Client: My target is a SMODS-associated and fused to various effectors domain-containing protein from unclassified Caudoviricetes, possibly just one domain of it. How does my antibody Fv sit on it?

Target: MTQTPPTVYVVQENPRINYTPAEKFGIVKFLTADEYSPSQHSIRNKRILEDVIRGLANFDPDRDYIVLSGNPIVMSFAFSLVLQRKGYLKALWYQSMDRDYVEVSFNPRTVLDLAD

Starting design: VH: EVKLHQSGAELVNPGASVKISCKAPGYSLTVYAMEWVKQRPGHGLEWIGEIIHGWDYRNYNEKFKDKATFTADTSSNTAYMQLSSLTSDDSAVYYCAKGDLLYWGQGTTVTVSS VL: DIELTQSPSSMYASLGERVTITCKASQDVKYEVNWFQQKPGKSPKTLIYHARYLADGVPSRFSGSGSGQDYSLIISSLEFEDMGIYYCLQNFYRPPTFGGGTKLELK

Folding the sequences together gives this model.
């Protein structure tokens, strides 16, 4: 019996995206539904980044996934936080041709082993 | 599985401070969050805030930002919450919790004498 | 802050009865609802997380459902040890907030 099922983190929810194909990898969890503003000093931006911090506080790099989507600034922030755990993470990359997600490992030693 | 163990009950005078400990063996306080919750009899539960020590990150509920202070000692794997300027409204049971409020300590009762 | 309205605030039920407790959030909380049980003098025990997933060690008679603003905890066949207070919480918006509780008593 699995003690804790995997979590699939969608850092920023886009309500126009169907995340159902990601559910086969685990429980889909959204960290923020708000849009990151171009203004660097926005109160909204600070709240968004704090939501990401709190939402990823229990991320387990051996179990969990991050979906590759959303604002590049917010995604880069999220990657920076979770890579502090073990220096690697697993991501899910949407393939529009297949309408499905594939797993991608972010680890220098294994990134070059992707043969596709 | 991580077991959270909190310090024992406290009886304190108004205006004093108290420091509650939460030991979390096997749970890295450097990179994972510890959360704190207040429960008063008949008043329900209120989230006080959280700490991720290695990220130098502390987030307090606005209601508690002038009341509570979070620290941690990674060598003993112990989180702490200090409550200052105690009043009778601070008499409550205080919990530490982890895993997005999934796993809870046994609670620490603080009683502020009048 | 997100307001959670729990219903009923208290109830009596018989052994073997199906019990449903509801939790309505003031906004869509994206399935980030947990249910926990608290017995007198004891710490909270999580039953359900992420609206519908059963926590480890929790009997299968407990289940959860819901989406958006409306969530439910279901006990399919009440047992004696199920007496206590049940709470929902939402953990999508900060600060996390709690329902007012539902006291469940044997009829």
């Amino acid at each position: 019996m699995t003690q804790t099922p995997p979590t699939v983190y969608v850092v920023q929810e886009n309500p126009r995206i169907n995340y159902t194909p990601a559910e086969k990898f685990g429980i889909v969890k959204f960290l923020t539904a708000d849009e990151y503003s171009p203004s660097q000093h926005s109160i909204r931006n600070k709240r968004i980044l704090e939501d990401v911090i709190r939402g990823l506080a229990n991320f387990d790099p051996d179990r969990d996934y991050i979906v590759l989507s959303g604002n590049p600034i917010v995604m880069s922030f999220a990657f920076s936080l979770v890579l502090q755990r073990k220096g690697y993470l697993k991501a899910l990359w949407y393939q529009s041709m297949d309408r499905d997600y594939v797993e991608v490992s972010f680890n220098p030693r294994t990134v070059l082993d992707l043969a596709d | 599985e991580v077991k959270l163990h909190q310090s024992g009950a406290e009886l304190v005078n108004p205006g004093a401070s108290v420091k509650i400990s939460c030991k979390a063996p096997g749970y890295s306080l450097t990179v994972y969050a510890m959360e704190w919750v207040k429960q008063r009899p008949g008043h329900g539960l209120e989230w006080i805030g959280e700490i991720i020590h290695g990220w130098d990150y502390r987030n307090y509920n606005e209601k508690f930002k002038d009341k509570a202070t979070f620290t941690a000692d990674t060598s003993s794997n112990t989180a702490y919450m200090q409550l200052s300027s105690l009043t009778s409204d601070d008499s409550a049971v205080y919990y530490c919790a982890k895993g997005d409020l999934l796993y809870w300590g046994q609670g620490t009762t603080v009683t502020v004498s009048s | 802050d997100i307001e959670l309205t729990q219903s009923p605030s208290s109830m009596y039920a018989s052994l073997g009865e199906r019990v449903t407790i509801t939790c309505k959030a003031s906004q869509d909380v994206k399935y980030e609802v947990n249910w926990f049980q608290q017995k007198p003098g004891k710490s909270p025990k999580t039953l359900i997380y992420h609206a519908r997933y059963l926590a480890d060690g929790v009997p299968s008679r407990f289940s959860g459902s819901g989406s958006g603003q409306d969530y439910s905890l279901i006990i399919s066949s009440l047992e004696f040890e199920d007496m206590g207070i049940y709470y929902c919480l939402q953990n999508f918006y900060r600060p996390p907030t709690f329902g007012g509780g539902t006291k469940l008593e044997l009829k």

Consultant: All structures and binding outcomes here are computed, and none comes from an experiment. Numbering runs sequentially along each chain, without an antibody scheme.

The heavy-chain CDR-H2 loop lies against target helix residues Ile53, Arg54, Ala57, Leu81 and Arg85. Heavy-chain Tyr27, Tyr32 and Asp100 meet target Asn58, and Asp100 also forms a salt bridge with target Lys29. Light-chain Tyr49, His50 and Tyr53 gather around Ile27 on a target strand, while light-chain Phe92 covers target Phe30 and Thr32.

Client: Heavy-chain Tyr32 rests against target Asn58. What does Tyr32Phe do?

Consultant: It is predicted to impair binding. Phenylalanine still meets Asn58, so the contacts don't explain the loss, though the hydroxyl may suit this polar spot.

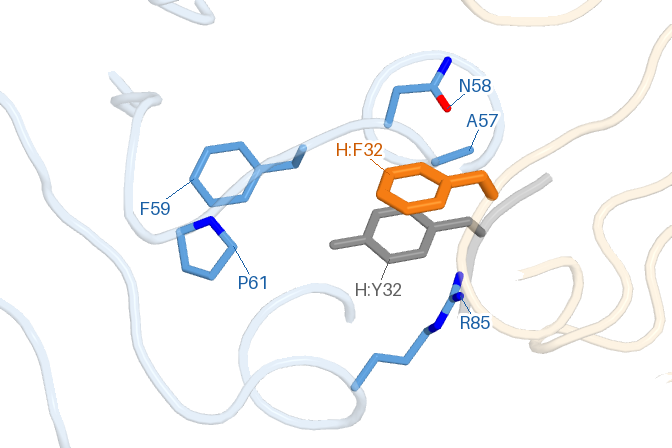
Heavy-chain Tyr32Phe near target Ala57 and Asn58, with the old side chain gray, the new one orange and target residues blue. Only one of the repeated predictions is pictured each time, with dashes for its possible hydrogen bonds; the discussion ignores those that don't recur across predictions.

Client: And heavy-chain Trp55Leu? The tryptophan lies against target Ile53, Leu81 and Arg85.

Consultant: Predicted binding is about the same, so tryptophan stays. Leucine only grazes Ile53, which suggests the large ring contributes less than its contacts imply.

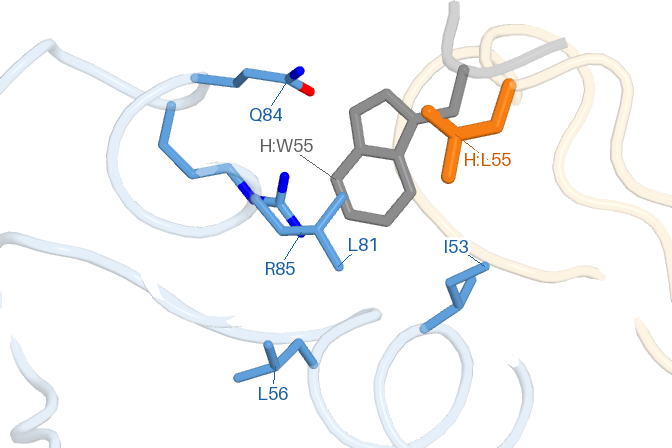
Heavy-chain Trp55Leu beside target Ile53, Leu81 and Arg85.

Client: What about heavy-chain Ile52Phe/light-chain Phe92Asn? Ile52 touches target Ala57, and Phe92 touches target Phe30 and Thr32.

Consultant: Together they are predicted to impair binding severely, and the complex cannot be modelled reliably. Crowding at position 52 or losing the ring at 92 could be responsible; this variant cannot separate them.

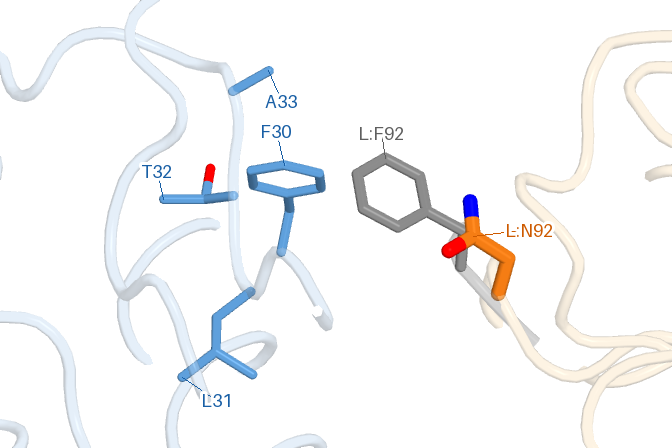
Light-chain Phe92Asn beside target Phe30 and Thr32.

Client: Heavy-chain Leu29, in CDR-H1, has no consistent contact with the target. How does Leu29Ser fare?

Consultant: It is predicted to improve binding and becomes the best design so far. Serine makes no consistent contact either, and heavy-chain Tyr27, Tyr32 and Asp100 lose their interactions with target Asn58. The loop may settle differently, but the contacts leave the gain unexplained.

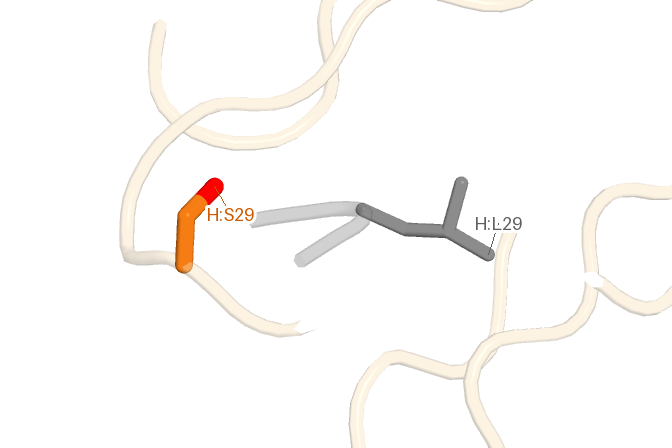
Heavy-chain Leu29Ser, with the old binder laid onto the new pose and no target residue near enough to draw.

Client: Light-chain His50 leans on target Ile27 and hydrogen-bonds to the backbone of target Val28. What happens with His50Ile?

Consultant: This change is predicted to impair binding greatly, leaving no dependable pose. Isoleucine's side chain cannot make that hydrogen bond, and its branched shape may fit the strand less well than a flat ring.

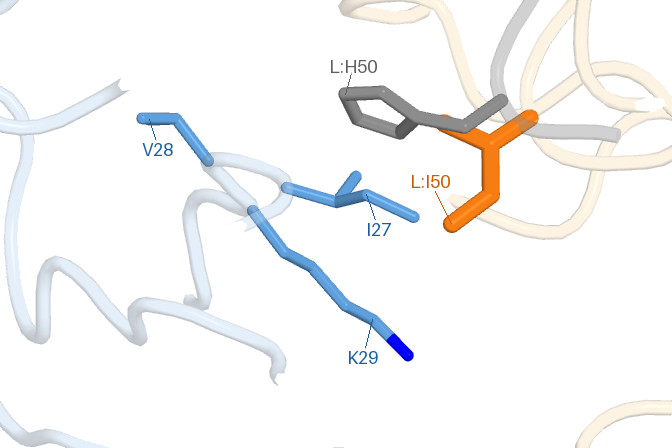
Light-chain His50Ile beside target Ile27, Val28 and Lys29.

Client: Consider light-chain Asp56Ser/Phe92Gln. Asp56 brushes target Thr2 and Gln3, while Phe92 now covers target Phe30, Leu31 and Thr32.

Consultant: The pair is predicted to impair binding sharply, with no trustworthy placement. I suspect the lost ring, since both paired variants replace Phe92 with a polar amide, but neither isolates that change.

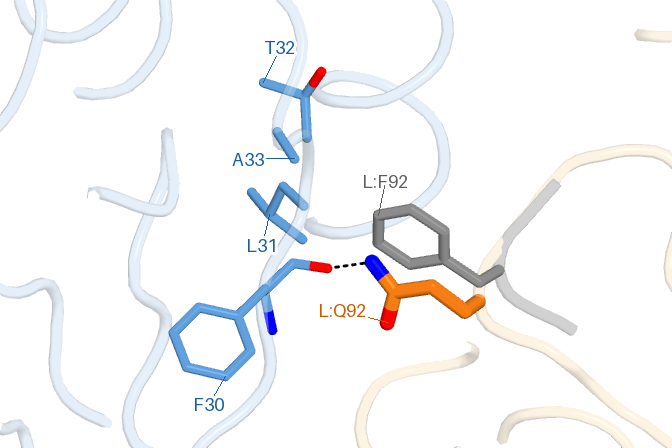
Light-chain Phe92Gln beside target Phe30, Leu31 and Thr32.

Client: Light-chain Arg94 lies against target Arg54, positive charge beside positive charge. What does Arg94Pro give?

Consultant: It is predicted to impair binding heavily, and no reliable pose emerges. Proline removes the like charge, but it also gives up a long side chain and restricts the backbone, possibly distorting CDR-L3.

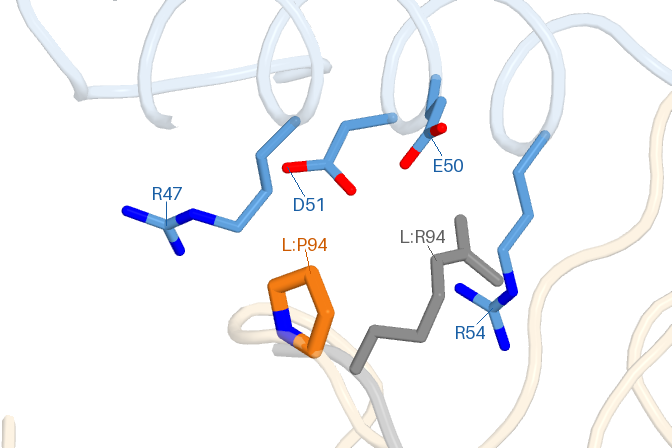
Light-chain Arg94Pro near target Glu50, Asp51 and Arg54.

Client: How about heavy-chain Ile52Leu? The isoleucine now meets target Ile53 and Ala57.

Consultant: Predicted binding hardly moves, so isoleucine remains. Leucine keeps both contacts and adds target Arg54, while heavy-chain Trp55 loses target Leu56. These similarly sized hydrophobic residues seem interchangeable here.

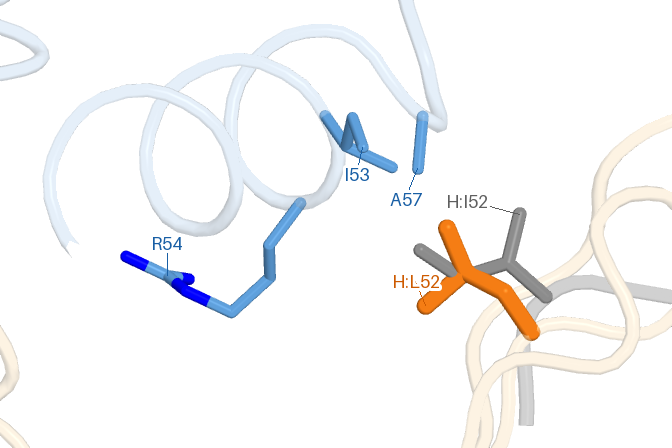
Heavy-chain Ile52Leu beside target Ile53, Arg54 and Ala57.

Client: Heavy-chain Ala33, in CDR-H1, just reaches target Ala57 and Asn58. What about Ala33Leu?

Consultant: That is predicted to improve binding, and it joins Leu29Ser in the best design so far. Leucine lightly touches those residues and target Arg54, and light-chain His50 gains contact with target Lys29. A larger side chain may fill spare room, though the direct contacts are slight.

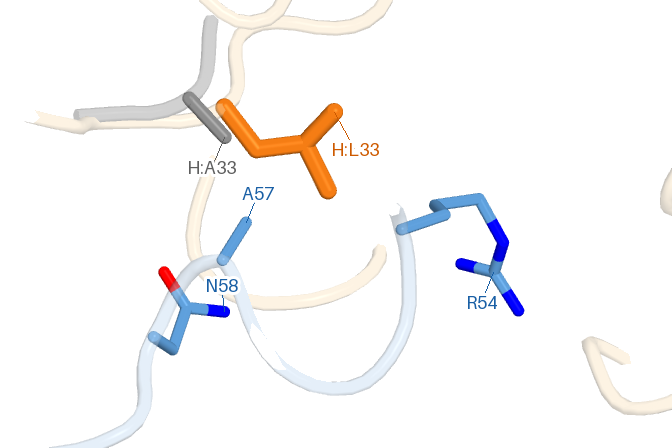
Heavy-chain Ala33Leu near target Arg54, Ala57 and Asn58.

Client: Heavy-chain Trp55 now spans target Ile53, Leu56, Ala57 and Leu81. What does Trp55Gln do?

Consultant: It leaves predicted binding roughly level and is not kept. Glutamine skims target Leu81 and Arg85, heavy-chain Glu35 gains a salt bridge to target Arg54, and light-chain His50 loses target Lys29. Again the ring looks dispensable, although the new bridge might compensate.

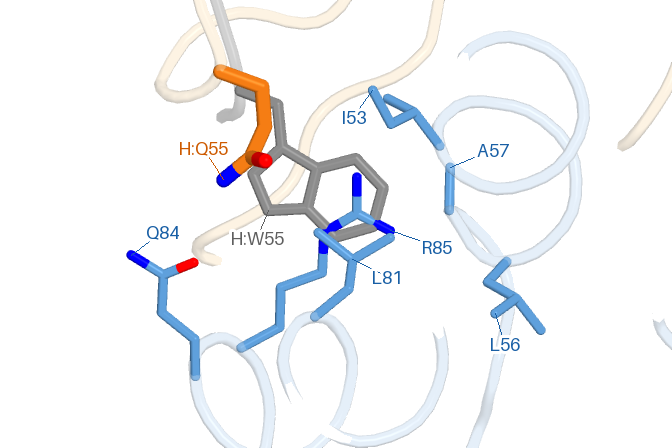
Heavy-chain Trp55Gln near target Ile53, Leu56, Leu81 and Arg85.

Client: Light-chain Asn91 hydrogen-bonds through its backbone to target Arg54. And Asn91Trp?

Consultant: The variant is predicted to impair binding. Tryptophan rests on Arg54 without that bond. Light-chain Arg94 leaves Arg54 for a salt bridge with target Glu50, heavy-chain Glu35 pairs with Arg54, and light-chain His50 loses target Lys29. The bulk probably forces a rearrangement that costs more than the new bridges return.

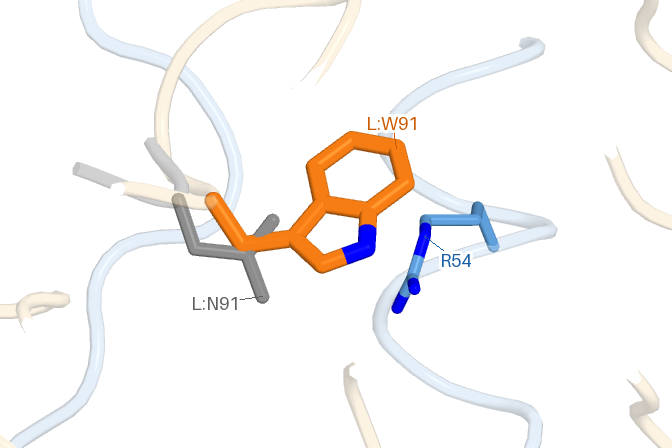
Light-chain Asn91Trp beside target Arg54.

Client: Heavy-chain Asp100, in CDR-H3, now forms salt bridges with target Lys29 and Arg54. What follows from Asp100His?

Consultant: Histidine is predicted to impair binding drastically, and the binder's placement becomes uncertain. A bulkier, mostly neutral ring presumably cannot replace a negative charge between two positive residues.

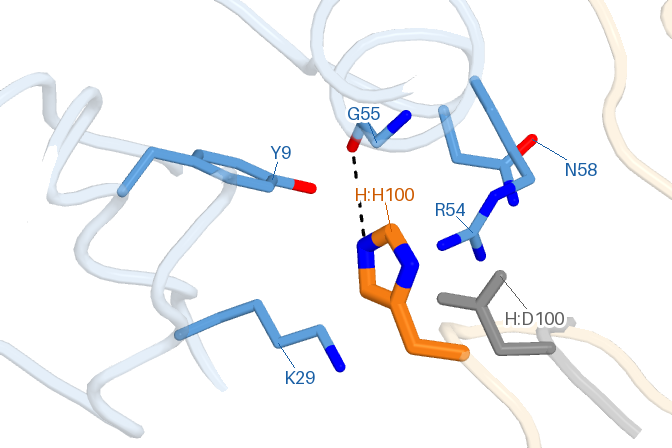
Heavy-chain Asp100His near target Lys29, Arg54 and Asn58.

Client: What about light-chain Phe92Tyr alone? The phenylalanine sits on target Phe30, Thr32 and Ala33.

Consultant: Even this is predicted to impair binding severely. Tyrosine holds no stable contact. Light-chain Lys30 stops resting on target Glu13 and light-chain His50 loses its bond to target Val28, although light-chain Tyr53 gains target Pro5. The site seems intolerant of added polarity, which would also fit the asparagine and glutamine variants.

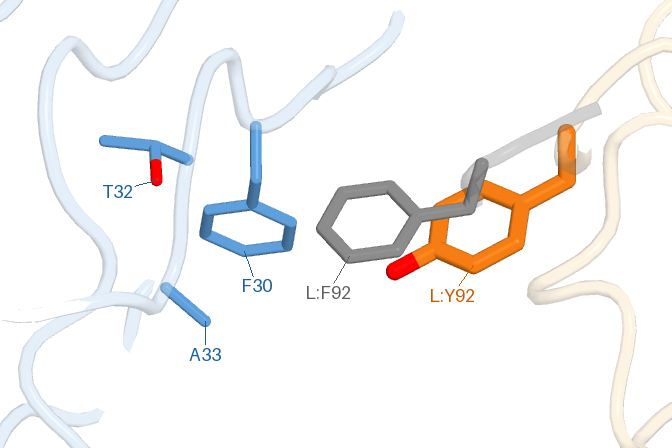
Light-chain Phe92Tyr beside target Phe30, Thr32 and Ala33.

Client: Heavy-chain Leu33 grazes target Arg54, Ala57 and Asn58. How does Leu33Asn compare?

Consultant: Binding is predicted to be much the same, so leucine stays. Asparagine settles against Ala57. Light-chain Asn91 gains a hydrogen bond to target Arg54 and light-chain Arg94 a salt bridge to target Glu50, while light-chain His50 loses target Lys29. Size may matter more than hydrophobicity at position 33.

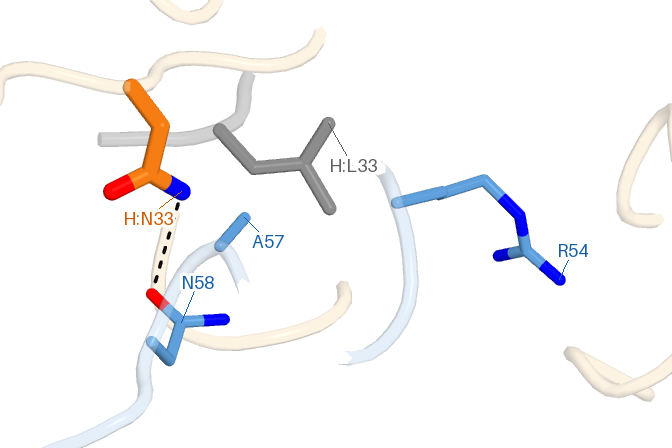
Heavy-chain Leu33Asn near target Arg54, Ala57 and Asn58.

Client: And heavy-chain Tyr57Phe/light-chain Glu32Ala? Tyr57 contacts target Glu50 and Ile53, and Glu32 lies against target Lys29.

Consultant: The pair is predicted to improve binding, and both changes are kept. Phe57 retains the same contacts, while Ala32 has no consistent one. Shedding polar groups may make the interface cheaper to bury, but neither change can take the credit alone.

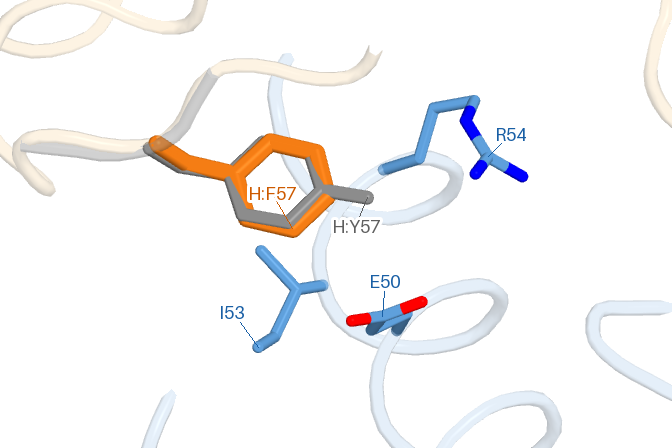
Heavy-chain Tyr57Phe beside target Glu50, Ile53 and Arg54.

Client: Which design comes out best overall?

Consultant: The one with heavy-chain Leu29Ser/Ala33Leu/Tyr57Phe and light-chain Glu32Ala. It is predicted to bind far better than the start, with a confidently modelled interface in which heavy-chain Ser29 now hydrogen-bonds to target Arg85.

Final design: VH: EVKLHQSGAELVNPGASVKISCKAPGYSSTVYLMEWVKQRPGHGLEWIGEIIHGWDFRNYNEKFKDKATFTADTSSNTAYMQLSSLTSDDSAVYYCAKGDLLYWGQGTTVTVSS VL: DIELTQSPSSMYASLGERVTITCKASQDVKYAVNWFQQKPGKSPKTLIYHARYLADGVPSRFSGSGSGQDYSLIISSLEFEDMGIYYCLQNFYRPPTFGGGTKLELK

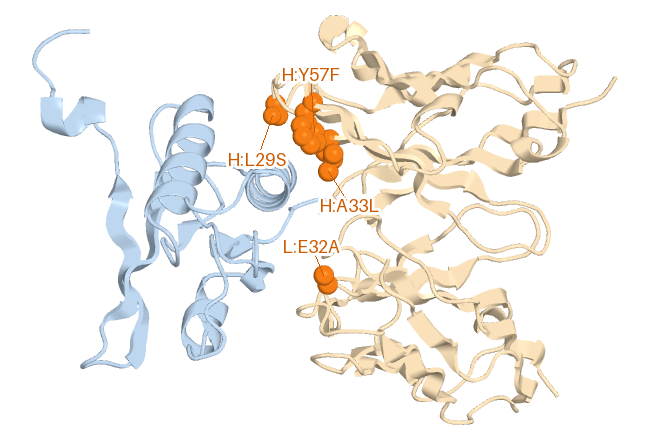
The whole final complex, with the target pale blue, the binder pale orange and side chains that differ from the start as orange spheres.

Client: So what does this target want from a binder?

Consultant: Along the target strand and adjoining loop, the predictions favor light-chain His50, which bonds to the target Val28 backbone, and a nonpolar ring at light-chain 92 over target Phe30 and Thr32. They also favor acidic heavy-chain Asp100 near target Lys29 and Arg54, though its salt bridges are not evident in the final model.

Against target Ile53 and Ala57, hydrophobic heavy-chain residues 52, 55 and 57 supply the packing, with some latitude: leucine serves at 52, and leucine or glutamine at 55. Nearby, the predictions prefer serine to leucine at heavy-chain 29, and something larger than alanine at heavy-chain 33. Heavy-chain Phe57 and light-chain Ala32 are supported only as a pair.

They argue against polar groups at light-chain 92, isoleucine at light-chain 50, tryptophan at light-chain 91 and proline at light-chain 94, and against removing the charge of heavy-chain Asp100 or the hydroxyl of heavy-chain Tyr32.